# Minibinder substitutions against an MpsC domain-containing protein

The target is a bacterial Na+-translocating membrane potential-generating system MpsC domain-containing protein.

Target sequence: MNKTRGESEAAFTREIIRIEKEFLGRGPHEVRTFFLEDLIVVRLRGILTQAENKLSETQDGRELIKETRRRLFESARPLIEVAVKNILDCNIISMHTDISTHTGERIIVLTADVNLDKKFS

Starting binder sequence: GPLYLIDDGEEIELTPETEVEFARRNGLDDDALYFLKMLDVLHGMGHTVTGEVISSTDEEMTFRARIDNVPFEVTYPKQ

Folding the sequences together gives this model.
Amino acid sequence: MNKTRGESEAAFTREIIRIEKEFLGRGPHEVRTFFLEDLIVVRLRGILTQAENKLSETQDGRELIKETRRRLFESARPLIEVAVKNILDCNIISMHTDISTHTGERIIVLTADVNLDKKFS
Amino acid sequence: GPLYLIDDGEEIELTPETEVEFARRNGLDDDALYFLKMLDVLHGMGHTVTGEVISSTDEEMTFRARIDNVPFEVTYPKQ
């Protein structure tokens, strides 16, 4: 392994941006990735569009946004799994994600089959 | 059934292909394409969806939409 933890986090961040652009046609404003033991945590900011911001003014509208985003994310799952294997040379055990319609953010938490703190120690 | 966007009295069936073509034909950006995709996705999940172009100038296009009686309007620049 020739990459540092920071280089690997940055490489994964760039790949997440690429995947988001591919499936939504528009990437998030900011993406951060960090590793914690066997967890890979990704925080995406600025994900809501103008239409979604208008819908978010009511609870019914916020629920519609969550349904849409959940449906669209299913296409991205396998690409994220490939990115973990290619960049970190490990496999995902589980993937958990949701959006906040209040803040316009998504959190993705992946569990890996290795301890990344030890991998980069 | 199919979902239609109303544009100047004409019904345009929304599909992944026609969403892209409509956006391209009208010079609309990726945010507008996402808006059309959102309408299509929610309709396919069983929501009641309507959408209509209520103005179109050289500089921008405005849509009026309704999803399960939640109305809203959005305006997108043309490129």

All structures and binding outcomes here are computed predictions, not assay measurements.

## Helix 2 and strand 5

The first mutant, M38T/F72V, shortens two binder side chains, on helix 2 and strand 5 respectively, that rest against target Leu55. It is predicted to bind more weakly than the template, meaning the best design so far, here the starting binder. No reliable bound structure emerges, but lost hydrophobic cover over Leu55 is a plausible cause.

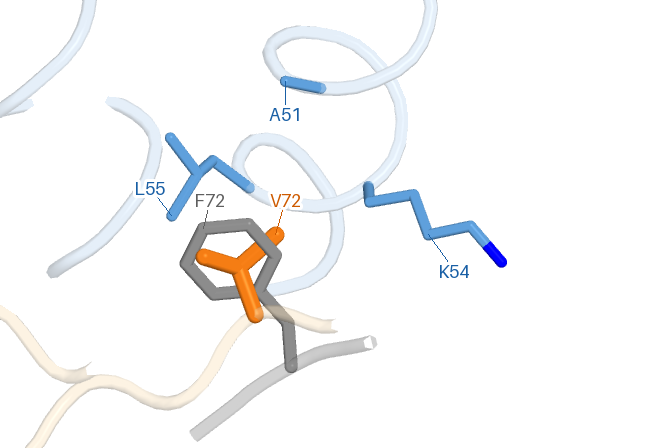
F72V beside target Ala51, Lys54 and Leu55, with the old side chain in gray, the new one in orange and target residues in blue. The close-ups each come from a single predicted structure, whose polar contacts are dashed; the description keeps to bonds found in a majority of the models.

D31L/F35N/L42K alters helix 2, where Asp31 forms a salt bridge with target Arg26, Phe35 touches target Ala51 and Leu42 meets target Leu64. The mutant comes out far behind in the prediction, and its placement is uncertain. Removing a charge pair and making hydrophobic contacts polar could both contribute.

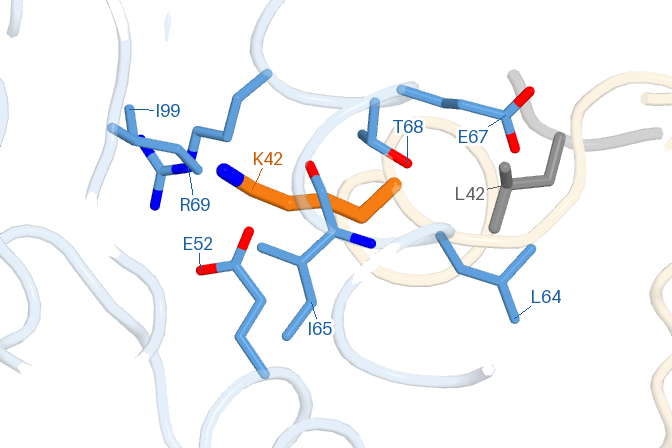
L42K overlaid on the template's pose, near target Leu64, Glu67 and Thr68.

F72H changes only the binder ring lying against target Leu55. It is expected to give a much weaker binder. The new contacts are unresolved, but a smaller, polar imidazole probably suits the leucine surface poorly.

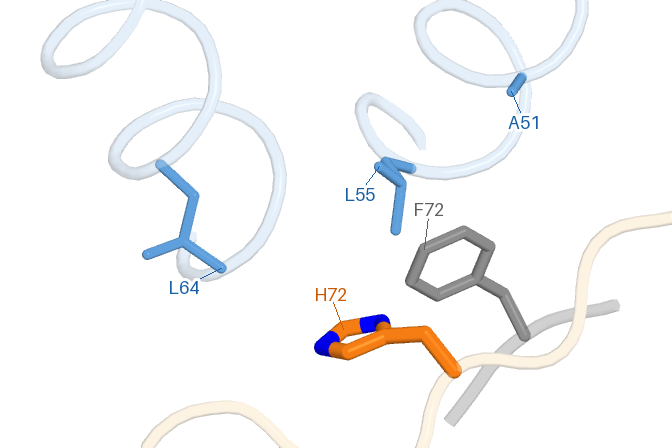
F72H with target Ala51, Leu55 and Leu64.

D31L/Y34R/T75I replaces the binder's partner for target Arg26, along with Tyr34 and Thr75. Tyr34, on helix 2, contacts target Leu24 and Thr49 and hydrogen-bonds to Glu52 and Arg69, while Thr75, on strand 5, makes a backbone hydrogen bond to target Gln50. Predicted binding weakens sharply, leaving no dependable pose. The salt bridge is no longer possible, and the new arginine may be repelled by target Arg69.

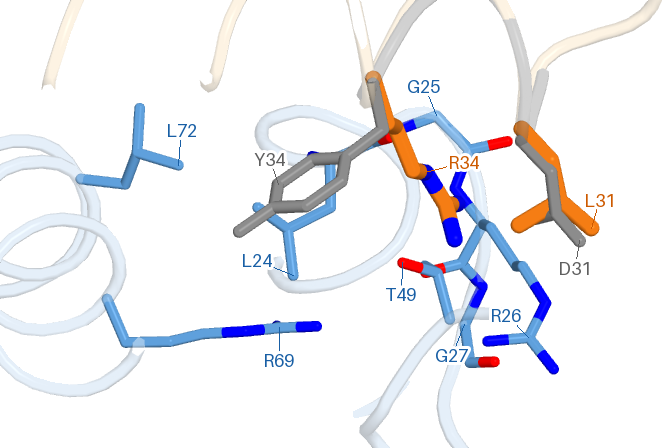
Y34R and D31L overlaid on the template's pose, near target Arg26, Thr49 and Arg69.

In L42Y/Y76K, the binder's Leu42 starts against target Leu64, and Tyr76 on strand 5 only grazes target Gln50 and Ala51. The pair comes out behind in the prediction. Tyrosine may be too bulky at position 42, though without a trustworthy structure or single mutants, the cause stays open.

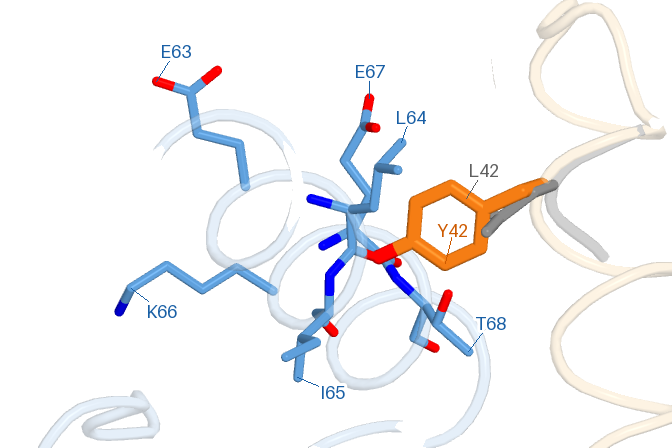
L42Y overlaid on the template's pose, beside target Leu64, Glu67 and Thr68.

## Around target Arg26, Glu52 and Leu55

A23V/Y34H pairs a helix 1 position that has no stable target contact with the tyrosine bonded to target Glu52 and Arg69. Predicted binding is about unchanged, and the template stays. Binder His34 keeps those hydrogen bonds and adds one to the backbone of target Leu24, while Val23 remains off the interface. Another hydrogen-bonding ring can apparently stand in for tyrosine.

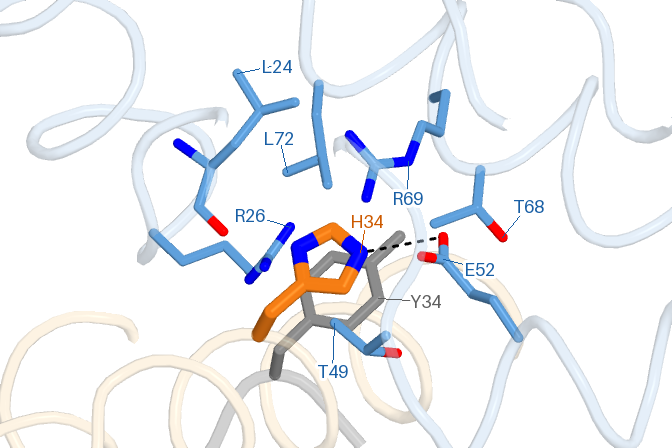
Y34H among target Leu24, Thr49, Glu52 and Arg69.

D30G/D31Y/H47Y changes binder Asp30, which touches target Gly25, and Asp31, which pairs with target Arg26. It also replaces the loop residue His47, which contacts target Leu64 and hydrogen-bonds to Glu67. A far weaker binder is expected, with no clear binding geometry. Lost polar contacts may be responsible, and glycine could also loosen helix 2.

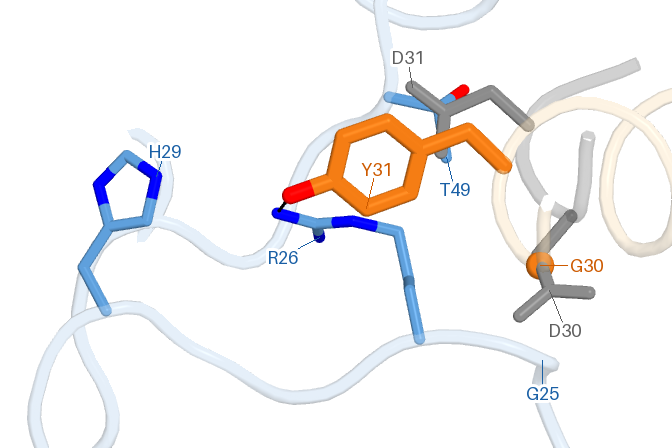
D31Y and D30G near target Gly25, Arg26 and Thr49.

D31I alone exchanges the carboxylate facing target Arg26 for a branched hydrocarbon. This is predicted to weaken binding. Although the complex is not reliably modelled, the lost salt bridge is the simplest explanation, and it may contribute in the earlier Asp31 mutants too.

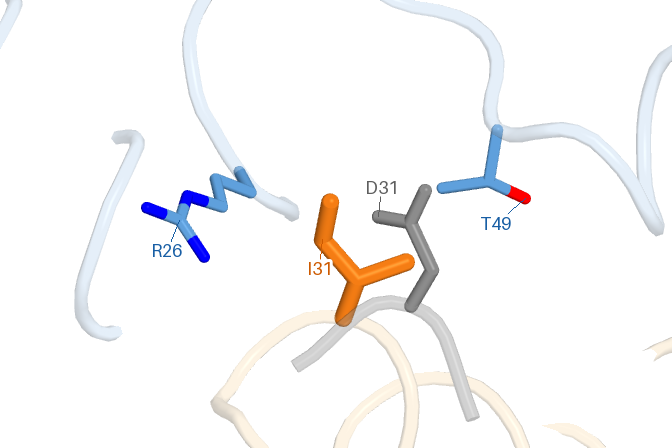
D31I beside target Arg26 and Thr49.

F72Y adds a hydroxyl to the binder ring on target Leu55. The prediction puts it level with the template, and it is not kept. Tyr72 still meets Leu55, although binder Thr75 loses its backbone bond to target Gln50. Taken with the histidine and valine mutants, this suggests a preference for a large, mostly nonpolar ring.

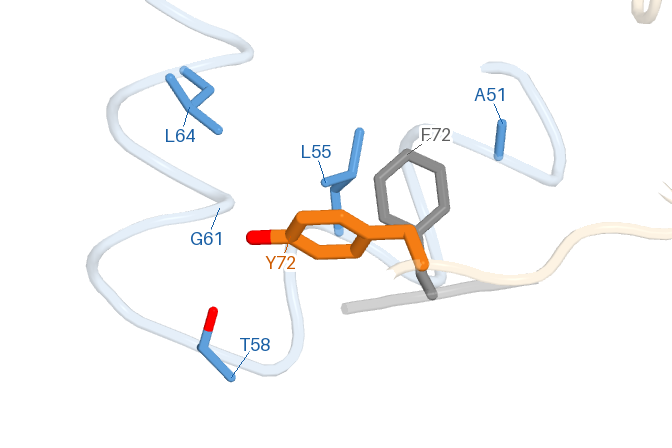
F72Y with target Leu55, Thr58, Gly61 and Leu64.

## The target helix from Leu64 to Leu72

Y34F/L42K/I67R removes the hydroxyl from the tyrosine bonded to target Glu52 and Arg69, and puts charges at binder Leu42 and Ile67 (strand 4), both neighbors of target Leu64. It falls far behind in the prediction and cannot be placed with confidence. Burying charges against leucine is probably costly, but that effect cannot be separated from the missing hydroxyl.

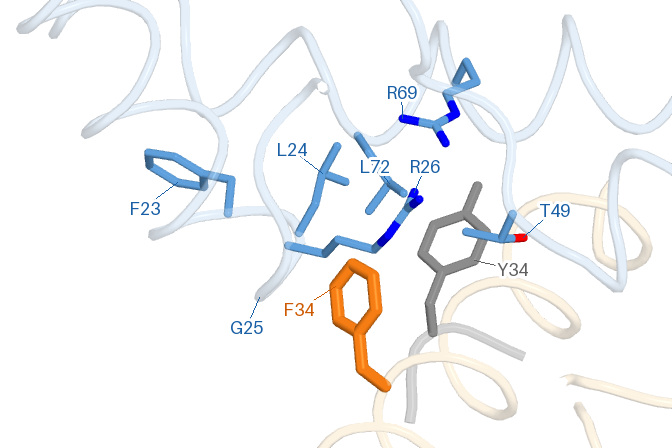
Y34F overlaid on the template's pose, near target Leu24, Thr49 and Arg69.

M45R replaces a helix 2 methionine lying along target Glu67 and Arg71. Expected binding stays about the same, so methionine remains. Binder Arg45 forms a salt bridge with Glu67 but no longer leans on Arg71, and the gain and loss may cancel.

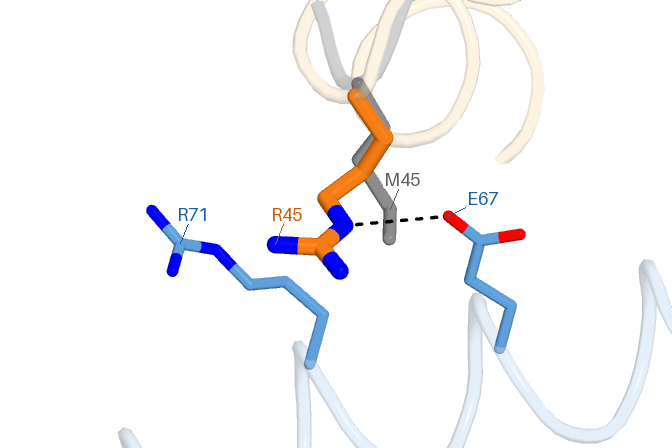
M45R beside target Glu67 and Arg71.

L42I moves the branch point of a binder side chain touching target Leu64. It is predicted to strengthen binding and becomes the template. Ile42 reaches target Thr68 as well as Leu64, and binder Met38 gains contact with target Ala51. A closer fit seems to outweigh the loss of the hydrogen bond from binder His47 to target Glu67.

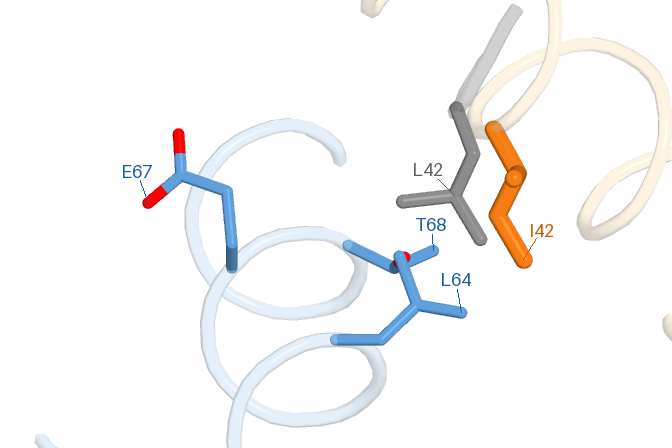
L42I with target Leu64, Glu67 and Thr68.

M38L/I42N changes that isoleucine, next to target Leu64 and Thr68, together with Met38, which spans target Ala51, Glu52 and Leu55. The mutant comes out ahead in the prediction, and both substitutions carry forward. Binder Leu38 now rests on target Thr68, and Asn42 hydrogen-bonds to the same threonine. Binder His47 regains its bond to target Glu67 and binder Asn69 bonds to target Asp60, while Tyr34 loses touch with target Arg69. A compact polar group may suit position 42 because it finds a partner, though neither substitution is tested alone.

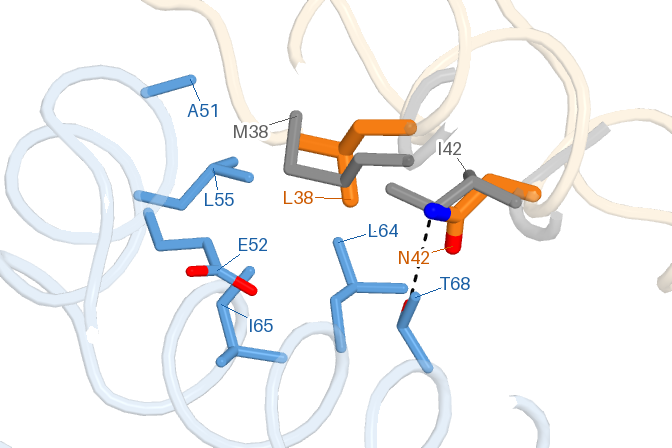
M38L and I42N among target Glu52, Leu55, Leu64 and Thr68.

K37H alters a helix 2 lysine that only brushes target Phe23 and Leu72. It makes no real difference to predicted binding and is left out. Binder His37 just skims Leu72, so probably little is gained or lost.

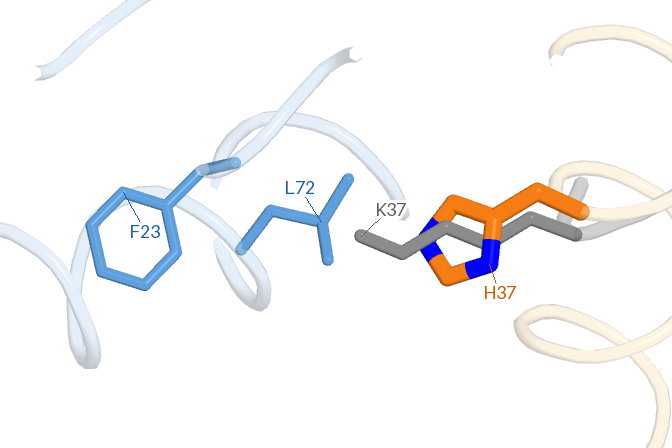
K37H near target Phe23 and Leu72.

## Target Asp60 and the surface around Ala51

N69G removes the binder loop side chain that hydrogen-bonds to target Asp60. The prediction is roughly a tie, and the template is retained. Gly69 has no lasting target contact, and binder Val74 shifts its contact from target Gln50 to Lys54. The Asp60 bond appears dispensable, perhaps because water can replace it.

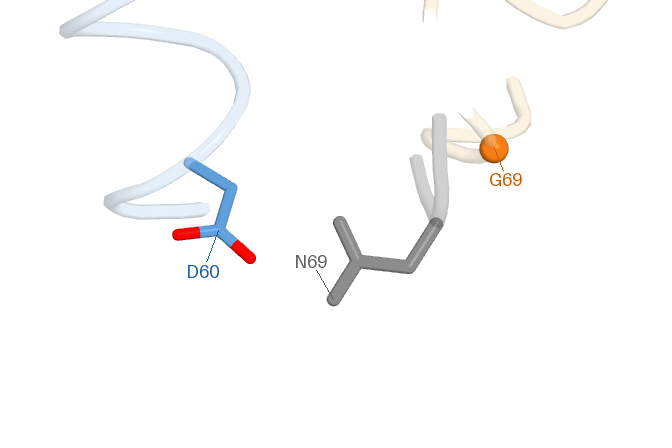
N69G beside target Asp60.

L38F/Y76K enlarges the binder residue on target Thr68 and replaces Tyr76, which in this template lies against target Gln50. Binding is predicted to weaken greatly, with no settled pose. A rigid phenyl ring may crowd the interface, but Y76K also appears in an earlier unfavorable mutant and could share the blame.

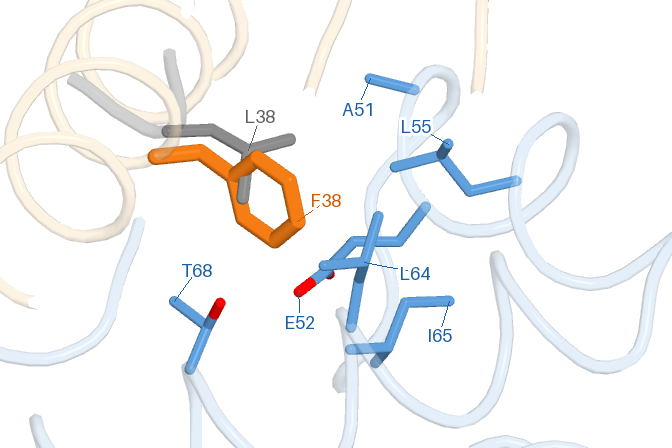
L38F among target Glu52, Leu55, Leu64 and Thr68.

Y34I/I67V replaces binder Tyr34, now touching target Gly25 and Thr49 and bonded to Glu52, and trims binder Ile67 beside target Leu64. The result is expected to be a weaker binder. Val67 still reaches Leu64, whereas Ile34 contacts target Gly25, Arg26 and Thr49 but loses Glu52. That missing hydrogen bond, which histidine preserves, is a likely reason, although the shorter valine may also matter.

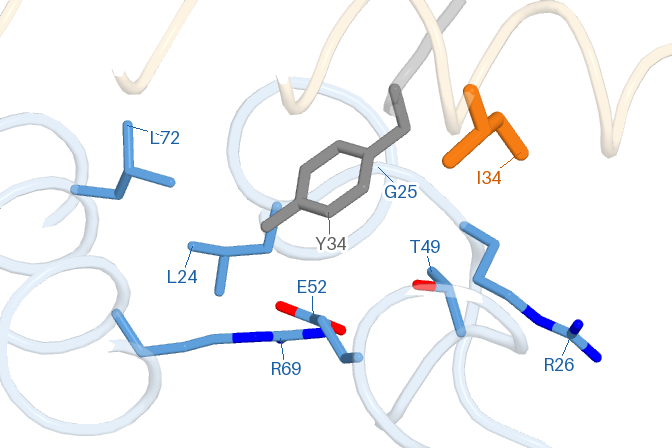
Y34I with target Gly25, Arg26, Thr49 and Glu52.

D31L/H47Y/V74R changes binder Asp31, only lightly in contact with target Arg26 in this template, and His47, which meets target Leu64 and Glu67. It also replaces Val74, which sits against target Gln50 and Ala51. The prediction places this mutant far behind and gives no credible arrangement. Lost polar partners and a long, charged side chain at a small hydrophobic contact are both possible causes.

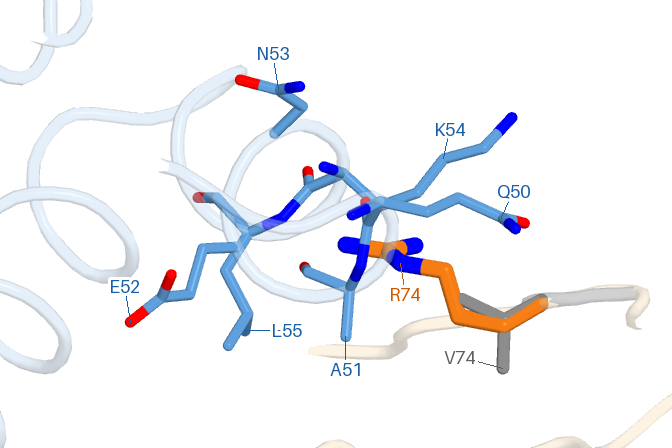
V74R overlaid on the template's pose, near target Gln50, Ala51 and Lys54.

F22Y/F35L/G44E shrinks binder Phe35, which touches target Ala51, and changes Phe22 on helix 1 and Gly44 on helix 2, neither in regular contact with the target. A stronger binder is expected, and it becomes the template. Leu35 keeps the Ala51 contact, Tyr22 stays off the interface, and Glu44 just reaches target Arg71. Binder Asp30 gains contact with target Gly25 and Arg26, and binder Asp31 with target Thr49. Leucine may let helix 2 seat better, and replacing glycine may stabilize it, but the credit cannot be divided.

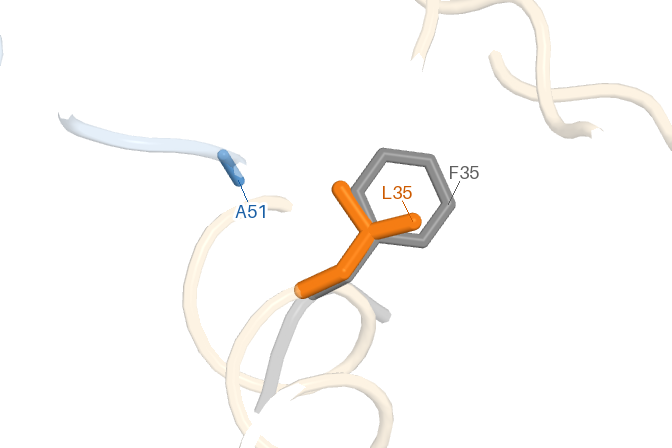
F35L beside target Ala51.

## The whole interface

The best design overall carries F22Y/F35L/M38L/L42N/G44E relative to the start, and it comes out far ahead of the start in the prediction, with a confidently modelled interface.

Final binder sequence: GPLYLIDDGEEIELTPETEVEYARRNGLDDDALYLLKLLDVNHEMGHTVTGEVISSTDEEMTFRARIDNVPFEVTYPKQ

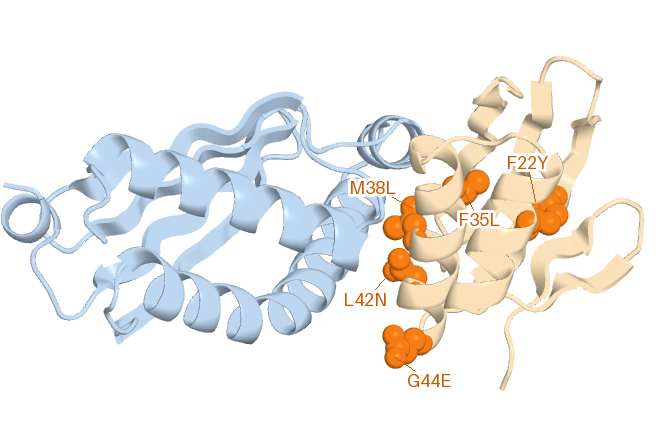
The final complex, with the target in pale blue, the binder in pale orange and side chains that differ from the start as orange spheres.

The predictions favor an interface carried by binder helix 2 and strand 5. On the helix, they favor aspartate at 31 to pair with target Arg26, and a hydrogen-bonding ring, tyrosine or histidine, at 34 for target Glu52 and Arg69. Medium-sized side chains suit the next turns: Leu35 against target Ala51, and Leu38 with Asn42 against target Thr68.

Beyond the helix, they favor phenylalanine or tyrosine at binder position 72 over target Leu55. The best design also keeps His47 bonded to target Glu67, Ile67 and Val70 against target Leu64, and Val74 through Tyr76 along target Gln50. Binder positions 37, 45 and 69 tolerate the substitutions tried.

The clearest things to avoid are a hydrophobic residue at binder position 31 and histidine at 72. On the less direct evidence of combined substitutions, the predictions also disfavor aromatic bulk at 38 or 42, tyrosine at 47, loss of hydrogen bonding at 34, and positive charge at 34, 42, 67, 74 or 76.